# Tuning an antibody against a Flectobacillus protein

The target is a gliding motility-associated C-terminal domain-containing protein from Flectobacillus, possibly just one domain of it.

Target sequence: MNTFTPNEDGINDFWDLSDITTSFPNASVKLFNRWGNEVFNTNDYASNPFKGIIDDKEVKSSTYYYVIEIRKDWPTLTGYLTVIK

Starting antibody Fv, numbered sequentially along each chain: VH: EVQLVESGGGVVQPGRSLRLSCAASGFTFSKYDMHWVRQAPGKGLEWVAVIYSDGNNKYYADSVKGRFTISRDNSKSTLYLQMNNLRAEDTAVYYCARGAKEQKFPIGPLPGDMAYWGQGTLVTVSS VL: QSVLTQPPSVSAAPGQKVTISCSGSSSNIGRQEVSWYQQLPGTAPKLLIYDDDDRPSGIPDRFSGSKSGTSATLGITGLQTGDEADYYCGTYDFSLQVNVFGGGTKLTVL

Here is the predicted structure of the unmutated complex.
Amino acid sequence: MNTFTPNEDGINDFWDLSDITTSFPNASVKLFNRWGNEVFNTNDYASNPFKGIIDDKEVKSSTYYYVIEIRKDWPTLTGYLTVIK
Amino acid sequence: EVQLVESGGGVVQPGRSLRLSCAASGFTFSKYDMHWVRQAPGKGLEWVAVIYSDGNNKYYADSVKGRFTISRDNSKSTLYLQMNNLRAEDTAVYYCARGAKEQKFPIGPLPGDMAYWGQGTLVTVSS
Amino acid sequence: QSVLTQPPSVSAAPGQKVTISCSGSSSNIGRQEVSWYQQLPGTAPKLLIYDDDDRPSGIPDRFSGSKSGTSATLGITGLQTGDEADYYCGTYDFSLQVNVFGGGTKLTVL
Repeated sequence: MNTFTPNEDGINDFWDLSDITTSFPNASVKLFNRWGNEVFNTNDYASNPFKGIIDDKEVKSSTYYYVIEIRKDWPTLTGYLTVIK
Repeated sequence: EVQLVESGGGVVQPGRSLRLSCAASGFTFSKYDMHWVRQAPGKGLEWVAVIYSDGNNKYYADSVKGRFTISRDNSKSTLYLQMNNLRAEDTAVYYCARGAKEQKFPIGPLPGDMAYWGQGTLVTVSS
Repeated sequence: QSVLTQPPSVSAAPGQKVTISCSGSSSNIGRQEVSWYQQLPGTAPKLLIYDDDDRPSGIPDRFSGSKSGTSATLGITGLQTGDEADYYCGTYDFSLQVNVFGGGTKLTVL
């Protein structure tokens, strides 16, 4: 799932990674803005999902670059995440 | 004060080559994405190419792919555009431009917010 | 044809407000921030708005940007004769994998 709509309607209000975190609860999840600044980082995504909030502020519609490390010796998962407001 | 000064423009025949340079000062050159943007006489802006801060990630407009090469020398704070097999359609003022913000980690595509621009150098491709 | 569509020209009197539209698609404006550039006659372009609605230092607040869906808008209030220029929107297009500019809008202040 590469798109979500954090508008508090109970539908797609966070970036859902349960397909990973159920089996690998300590996966490292990072998001970078288009400038390469890390804007989100957790090793406990289930407890701290990305809801389109950075520094206590809702983000605009934008595309972020994700980096997910499930295990140290596995290939890093990368791609784009689009927030639609 | 950020300054960008383009050079190397001139009049050339179709099929020839030119190399443009852009001398940068007033900022840490190695931290920013750098762009070439051109403007044909009486026309709008056309993005040409970008090179990321690390010098490894380069992207081109379709109209110049295979003919133009962007490069940089971070030790000399200089951006280059090698233009081969020039066509009449390449006639334009060529601007050097710097990204709006420091490129902290050169991953993924950048949107090309170009905060600082040189005054341009004219390239005329004419028989 | 530019993938970002702008009106070729707009005009208004000094002191009035004008808006300039930039229409794109889900492959560009719908998922990436828009920038706006001002080009005064005979000069290089100047960044006017970035990140959809942010102003660089030195740009007065009578210039504003906004975005809705796949369209962006530059607003200029309190028009001055010195605002007479060409205005361009710009963003990244994920389908083409390049940066793109709109075709430009000539603002005339009458």

All structures and binding effects here are computed predictions, not measurements.

## 1. Heavy A100S

Does heavy A100S weaken predicted binding relative to the reference, which is the starting design?

Result: Yes, it does. Heavy Ala100, in CDR-H3, rests against target Trp35. Serine's hydroxyl may suit that aromatic neighbour poorly, but the candidate cannot be placed reliably, so its contacts are unknown.

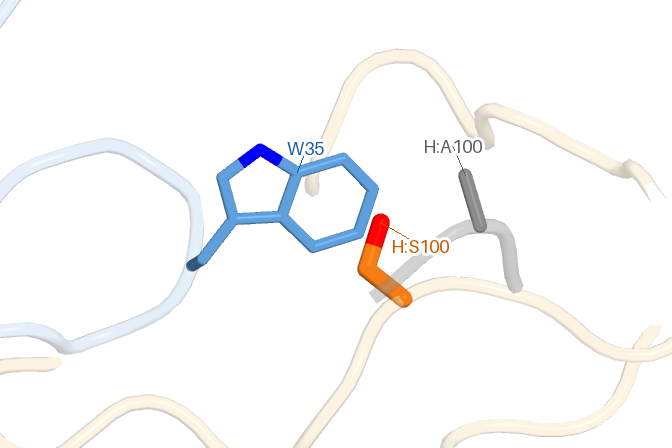
Heavy A100S overlaid on the reference pose near target Trp35, with the old side chain gray, the new one orange and the target blue. Dashes in these pictures mark polar contacts in a single prediction; the text counts only contacts that most of the models share.

## 2. Heavy K104L, light E33M

Is this candidate predicted to bind more tightly or more loosely than the reference?

Result: More loosely, with an uncertain pose. Heavy Lys104 hydrogen-bonds to target Trp35, backbone to backbone. Light Glu33, in CDR-L1, forms a salt bridge with target Arg34 and a hydrogen bond with Ser62. Methionine cannot pair charges, a plausible cost, though either mutation could be responsible.

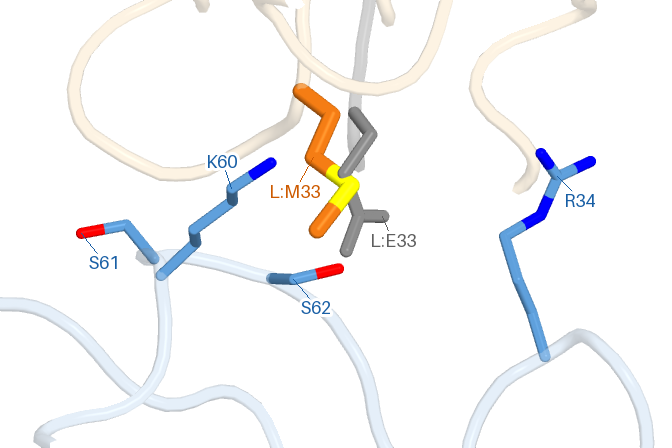
Light E33M near target Arg34, Lys60 and Ser62.

## 3. Heavy P109L, heavy D113N

Is predicted binding worse or better with this pair?

Result: Much worse, and no dependable pose emerges. Heavy Pro109 lies against target Tyr80, while heavy Asp113 pairs with target Arg34 and touches Trp35. Asparagine keeps the shape but drops the charge, and leucine frees a backbone that proline restrained. Both may contribute.

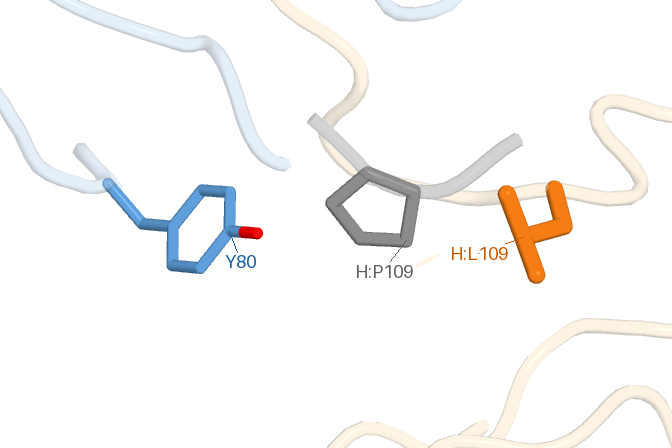
Heavy P109L overlaid on the reference pose near target Tyr80.

## 4. Light R31L

Does light R31L make the antibody a weaker binder in the prediction?

Result: Yes, far weaker, with no trustworthy placement. Light Arg31 hydrogen-bonds to target Thr63 through backbone atoms. Leucine has the same backbone, so those bonds alone do not explain the loss. Arginine's long, polar side chain may matter too.

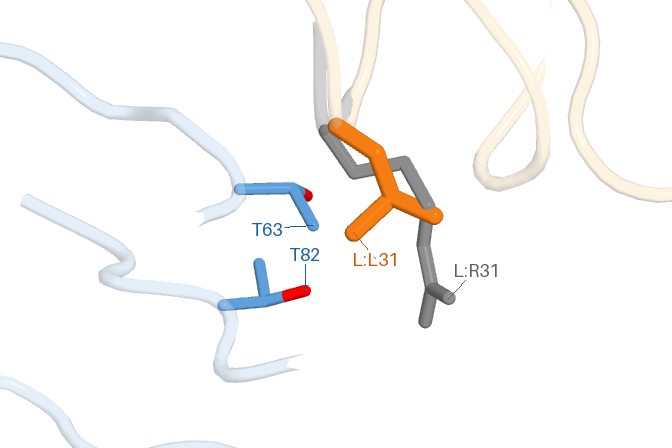
Light R31L overlaid on the reference pose near target Thr63 and Thr82.

## 5. Light R31H, light D51M, light D52Y

Should we expect a tighter or a looser hold from these mutations?

Result: Much looser, and the pose is unresolved. Light Arg31 is replaced again, now alongside CDR-L2 changes. Light Asp51 loses the charge that pairs with target Arg34, and light Asp52, which only grazes target Lys60 and Ser61, becomes bulky. Removing acids beside basic residues probably hurts.

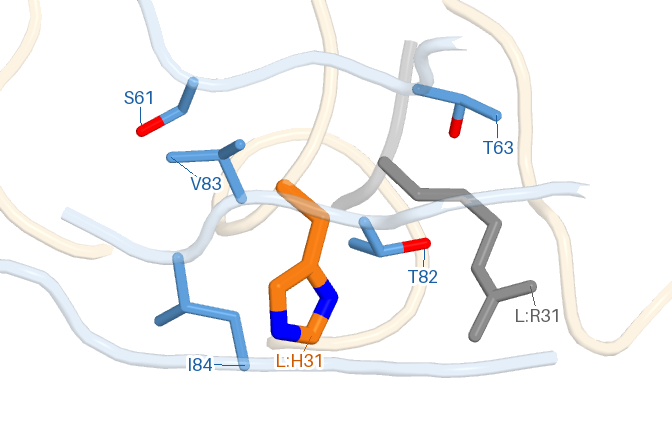
Light R31H near target Ser61, Thr63 and Thr82.

## 6. Heavy D113M, light D53Y

Is modelled binding worse or better with these replacements?

Result: Far worse, without a reliable pose. Heavy Asp113 forms a salt bridge with target Arg34, and light Asp53 with target Lys60. Neither methionine nor tyrosine can do so, which again suggests that this surface favors acidic partners.

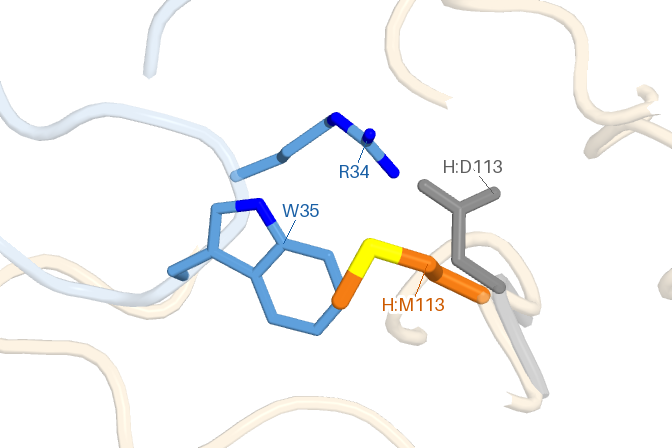
Heavy D113M overlaid on the reference pose near target Arg34 and Trp35.

## 7. Heavy P109E, heavy P111R

Does replacing these prolines weaken predicted binding?

Result: Yes, and the placement becomes doubtful. Heavy Pro109 touches target Tyr80, and heavy Pro111 touches target Arg34. Arginine at 111 could repel Arg34, while glutamate at 109 would bring charge against an aromatic ring.

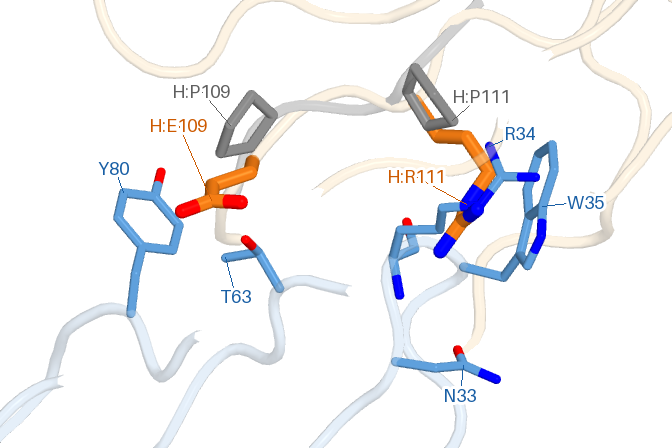
Heavy P111R and P109E overlaid on the reference pose near target Arg34, Trp35 and Tyr80.

## 8. Heavy A100P, heavy P111G

Is this candidate expected to bind more tightly or more loosely?

Result: Much more loosely, with no clear pose. Proline may distort the base of CDR-H3, where heavy Ala100 meets target Trp35. Glycine removes the heavy Pro111 ring that lies against target Arg34. This candidate cannot separate the effects.

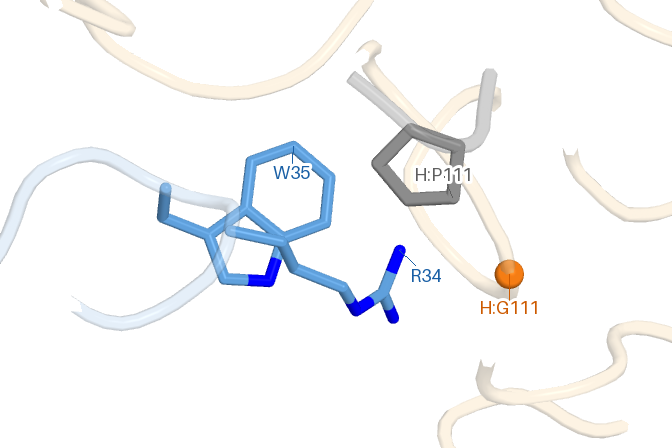
Heavy P111G overlaid on the reference pose near target Arg34 and Trp35.

## 9. Heavy E102K, heavy K104R

Is predicted binding worse or better with these mutations?

Result: Worse, and the pose is unsettled. Heavy Glu102 only brushes target Trp35, and arginine could keep the backbone bond that heavy Lys104 makes there. The contacts offer little explanation, though added positive charge may suit this target poorly.

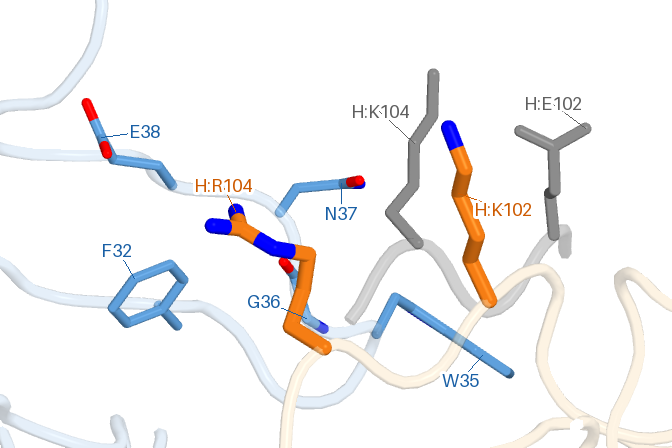
Heavy K104R and E102K overlaid on the reference pose near target Trp35, Gly36 and Asn37.

## 10. Heavy K101V, heavy I107D, heavy L110Q

Do these mutations make a weaker binder in the model?

Result: Yes, much weaker, with no credible pose. Heavy Lys101 and Leu110 lean on target Trp35, and heavy Ile107 on target Tyr65. Shortening the lysine and making the other side chains polar probably strips nonpolar cover from these rings.

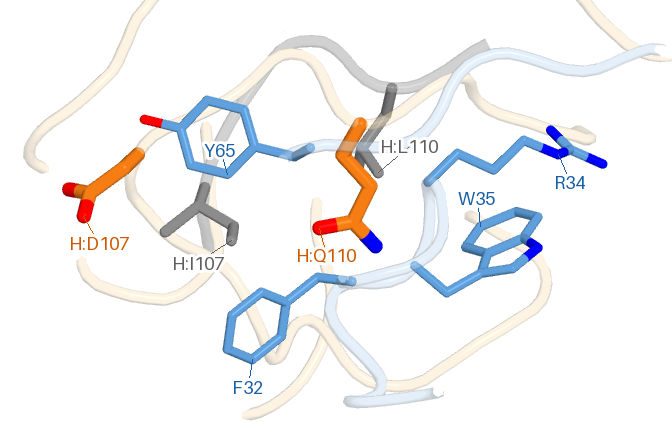
Heavy I107D and L110Q overlaid on the reference pose near target Trp35 and Tyr65.

## 11. Light R31L, light D51E

Does the prediction show tighter or looser binding for this pair?

Result: Far looser, again without a reliable placement. Glutamate keeps the charge that light Asp51 offers target Arg34, at a longer reach. R31L, beside target Thr63, is very costly alone, so we learn only that D51E does not rescue it.

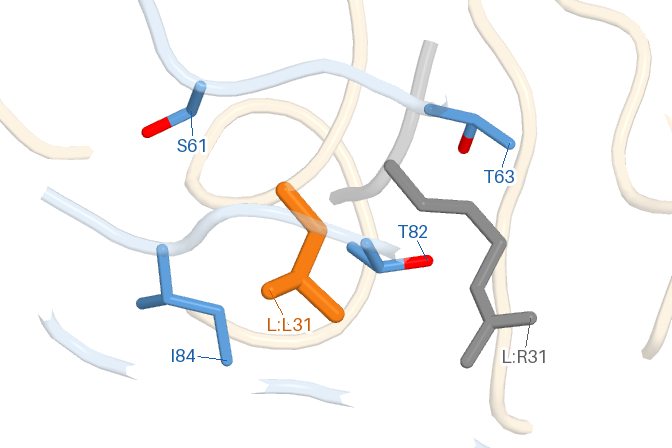
Light R31L near target Thr63, Thr82 and Ile84.

## 12. Heavy F105V, heavy P111G

Is computed binding worse or better with these substitutions?

Result: Better, and this candidate becomes the reference. Heavy Phe105 touches target Phe32 and Gly36, whereas valine keeps only Gly36. Heavy Gly111 just skims target Arg34 and Trp35. Reduced contact does not explain a gain, but smaller residues may let CDR-H3 settle more comfortably. P111G is evidently tolerable here, casting suspicion on A100P in candidate 8.

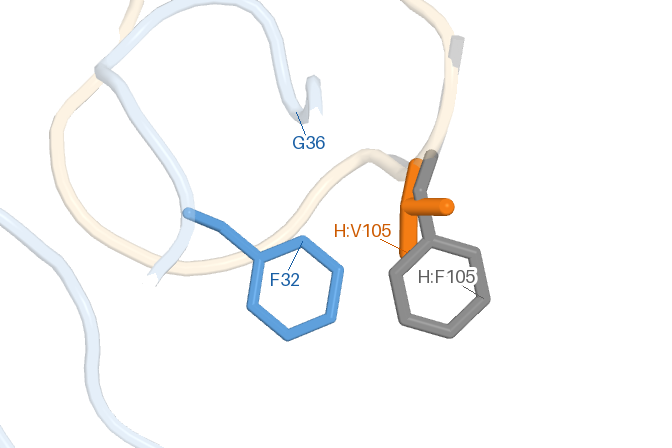
Heavy F105V near target Phe32 and Gly36.

## 13. Heavy I107L, light G30E, light Q97E

Do these mutations weaken predicted binding?

Result: No, they strengthen it, and all carry forward into the reference. Heavy Ile107 now touches target Phe32 and Tyr65, while leucine keeps Tyr65. Light Gly30 hardly reaches target Ser61, but glutamate extends to Ile84, and neighbouring light Arg31 gains a hydrogen bond to target Thr82. Light position 97 makes no lasting contact either way. The extra CDR-L1 contacts may help, though no mutation is tested alone.

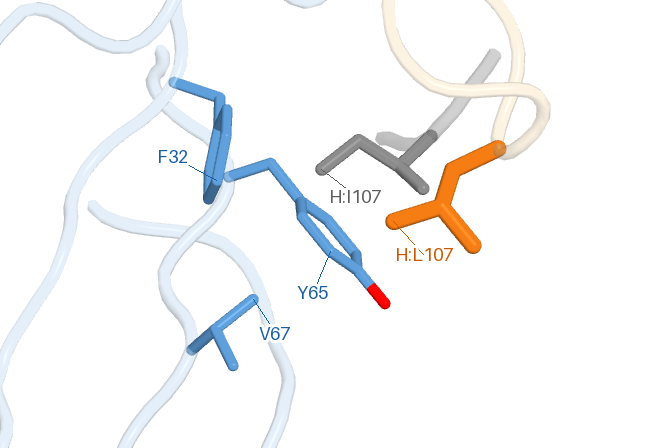
Heavy I107L near target Phe32, Tyr65 and Val67.

## 14. Heavy P109S, light F94S

Is this candidate modelled to bind more tightly or more loosely?

Result: Much more loosely. Light Phe94, in CDR-L3, covers target Thr63 and Tyr80, and serine loses that contact. Heavy position 109 has no steady contact in either design, but nearby heavy Gly111 loses a backbone hydrogen bond to target Arg34. The missing ring is a likely cause, perhaps together with a shifted CDR-H3.

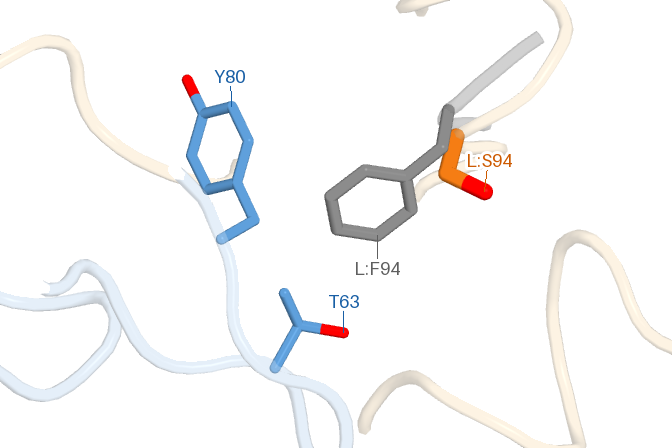
Light F94S near target Thr63 and Tyr80.

## 15. Light Q32L

Is predicted binding worse or better with light Q32L?

Result: Better, making this the reference. Light Gln32 only grazes target Arg34 and Thr63, whereas leucine nestles against Arg34, probably along its nonpolar stem. Heavy Gly108 gains a backbone hydrogen bond to target Tyr65, and heavy Leu110 gains such bonds to Arg34 and Tyr65. These seem to outweigh losing the heavy Gly111 bond to Arg34 and the light Asp53 salt bridge to target Lys60.

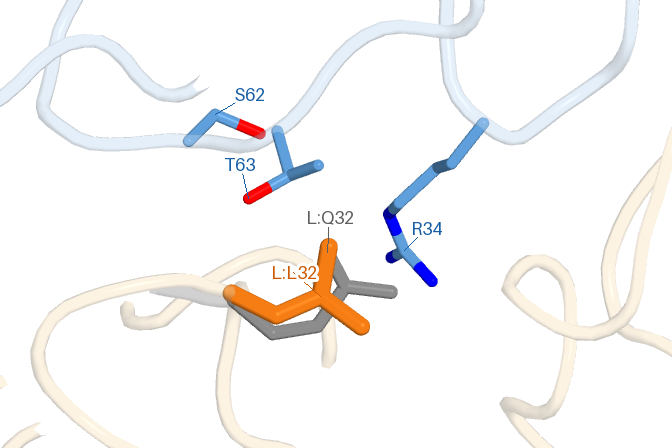
Light Q32L near target Arg34, Ser62 and Thr63.

## 16. Heavy K101Y, heavy K104V, heavy V105E

Does this combination weaken modelled binding?

Result: Yes, greatly, and the pose is uncertain. Heavy Lys101 lies against target Trp35. Heavy Lys104 and Val105 bond backbone to backbone with target Trp35 and Gly36, respectively, and Lys104 also touches Asn37. New side chains could disturb this close fit.

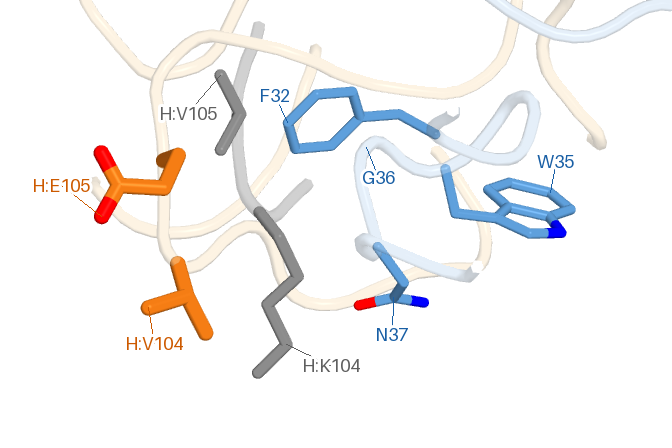
Heavy V105E and K104V overlaid on the reference pose near target Trp35, Gly36 and Asn37.

## 17. Heavy A100L, heavy K104V, heavy V105E

Is the expected hold tighter or looser with this set?

Result: Far looser. Heavy Leu100 makes fuller contact with target Trp35 than alanine does. Heavy Val104 keeps the Trp35 backbone bond but loses target Asn37, and heavy Glu105 loses the Gly36 bond and all steady contact. The added packing apparently cannot compensate.

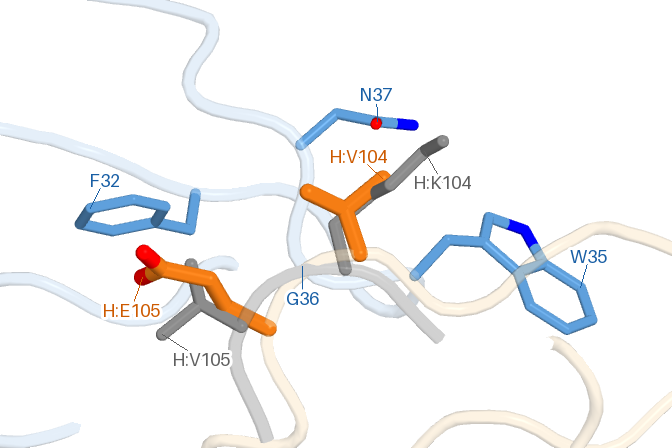
Heavy K104V and V105E near target Trp35, Gly36 and Asn37.

## 18. Heavy K104V, heavy V105E

Is predicted binding worse or better with just this pair?

Result: Much worse, with no dependable pose. The pair suffices for a large loss without changes at heavy 100 or 101. It probably unseats CDR-H3 from the target's Trp35 to Asn37 loop, though neither mutation can be singled out.

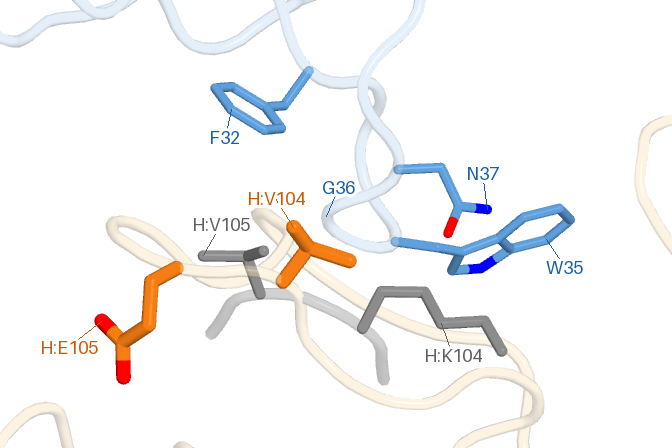
Heavy K104V and V105E near target Phe32, Trp35, Gly36 and Asn37.

## What the predictions favor

Candidate 15 is the best overall, with a confidently modelled interface and far better predicted binding than the start. It carries heavy F105V, I107L and P111G, plus light G30E, Q32L and Q97E.

Final sequence: VH: EVQLVESGGGVVQPGRSLRLSCAASGFTFSKYDMHWVRQAPGKGLEWVAVIYSDGNNKYYADSVKGRFTISRDNSKSTLYLQMNNLRAEDTAVYYCARGAKEQKVPLGPLGGDMAYWGQGTLVTVSS VL: QSVLTQPPSVSAAPGQKVTISCSGSSSNIERLEVSWYQQLPGTAPKLLIYDDDDRPSGIPDRFSGSKSGTSATLGITGLQTGDEADYYCGTYDFSLEVNVFGGGTKLTVL

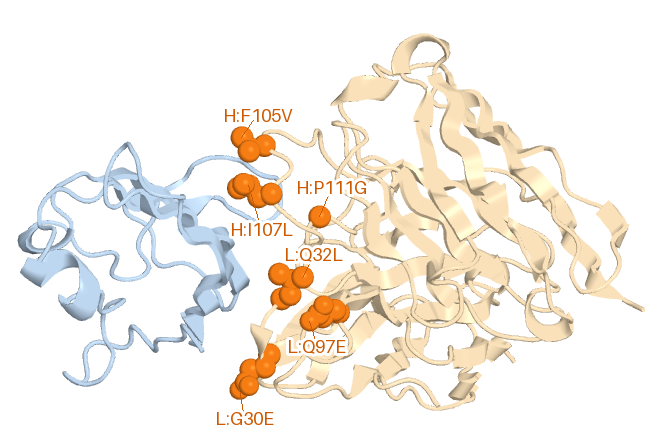
The final complex, with the target pale blue, the binder pale orange and side chains that differ from the start as orange spheres.

Around target Arg34, the predictions favor acids at heavy 113, light 33 and light 51, with leucine at light 32 alongside. Target Lys60 also takes an acidic partner, light Asp52 in the final model.

The target loop from Trp35 to Asn37 suits a close backbone fit with heavy Lys104 and Val105, while heavy Lys101 rests on Trp35. The strand face bearing target Phe32, Thr63, Tyr65 and Tyr80 favors nonpolar cover from heavy Leu107, heavy Leu110 and light Phe94, plus backbone hydrogen bonds from CDR-H3. Light Arg31 engages target Thr63 and Thr82, with light Glu30 reaching Ile84.

The predictions argue against replacing light Arg31, putting serine at heavy 100, or combining heavy K104V with V105E. Less directly, since these mutations come in groups, they discourage removing the acids around target Arg34, adding positive charge near it, or putting polar side chains in place of those covering the aromatic face.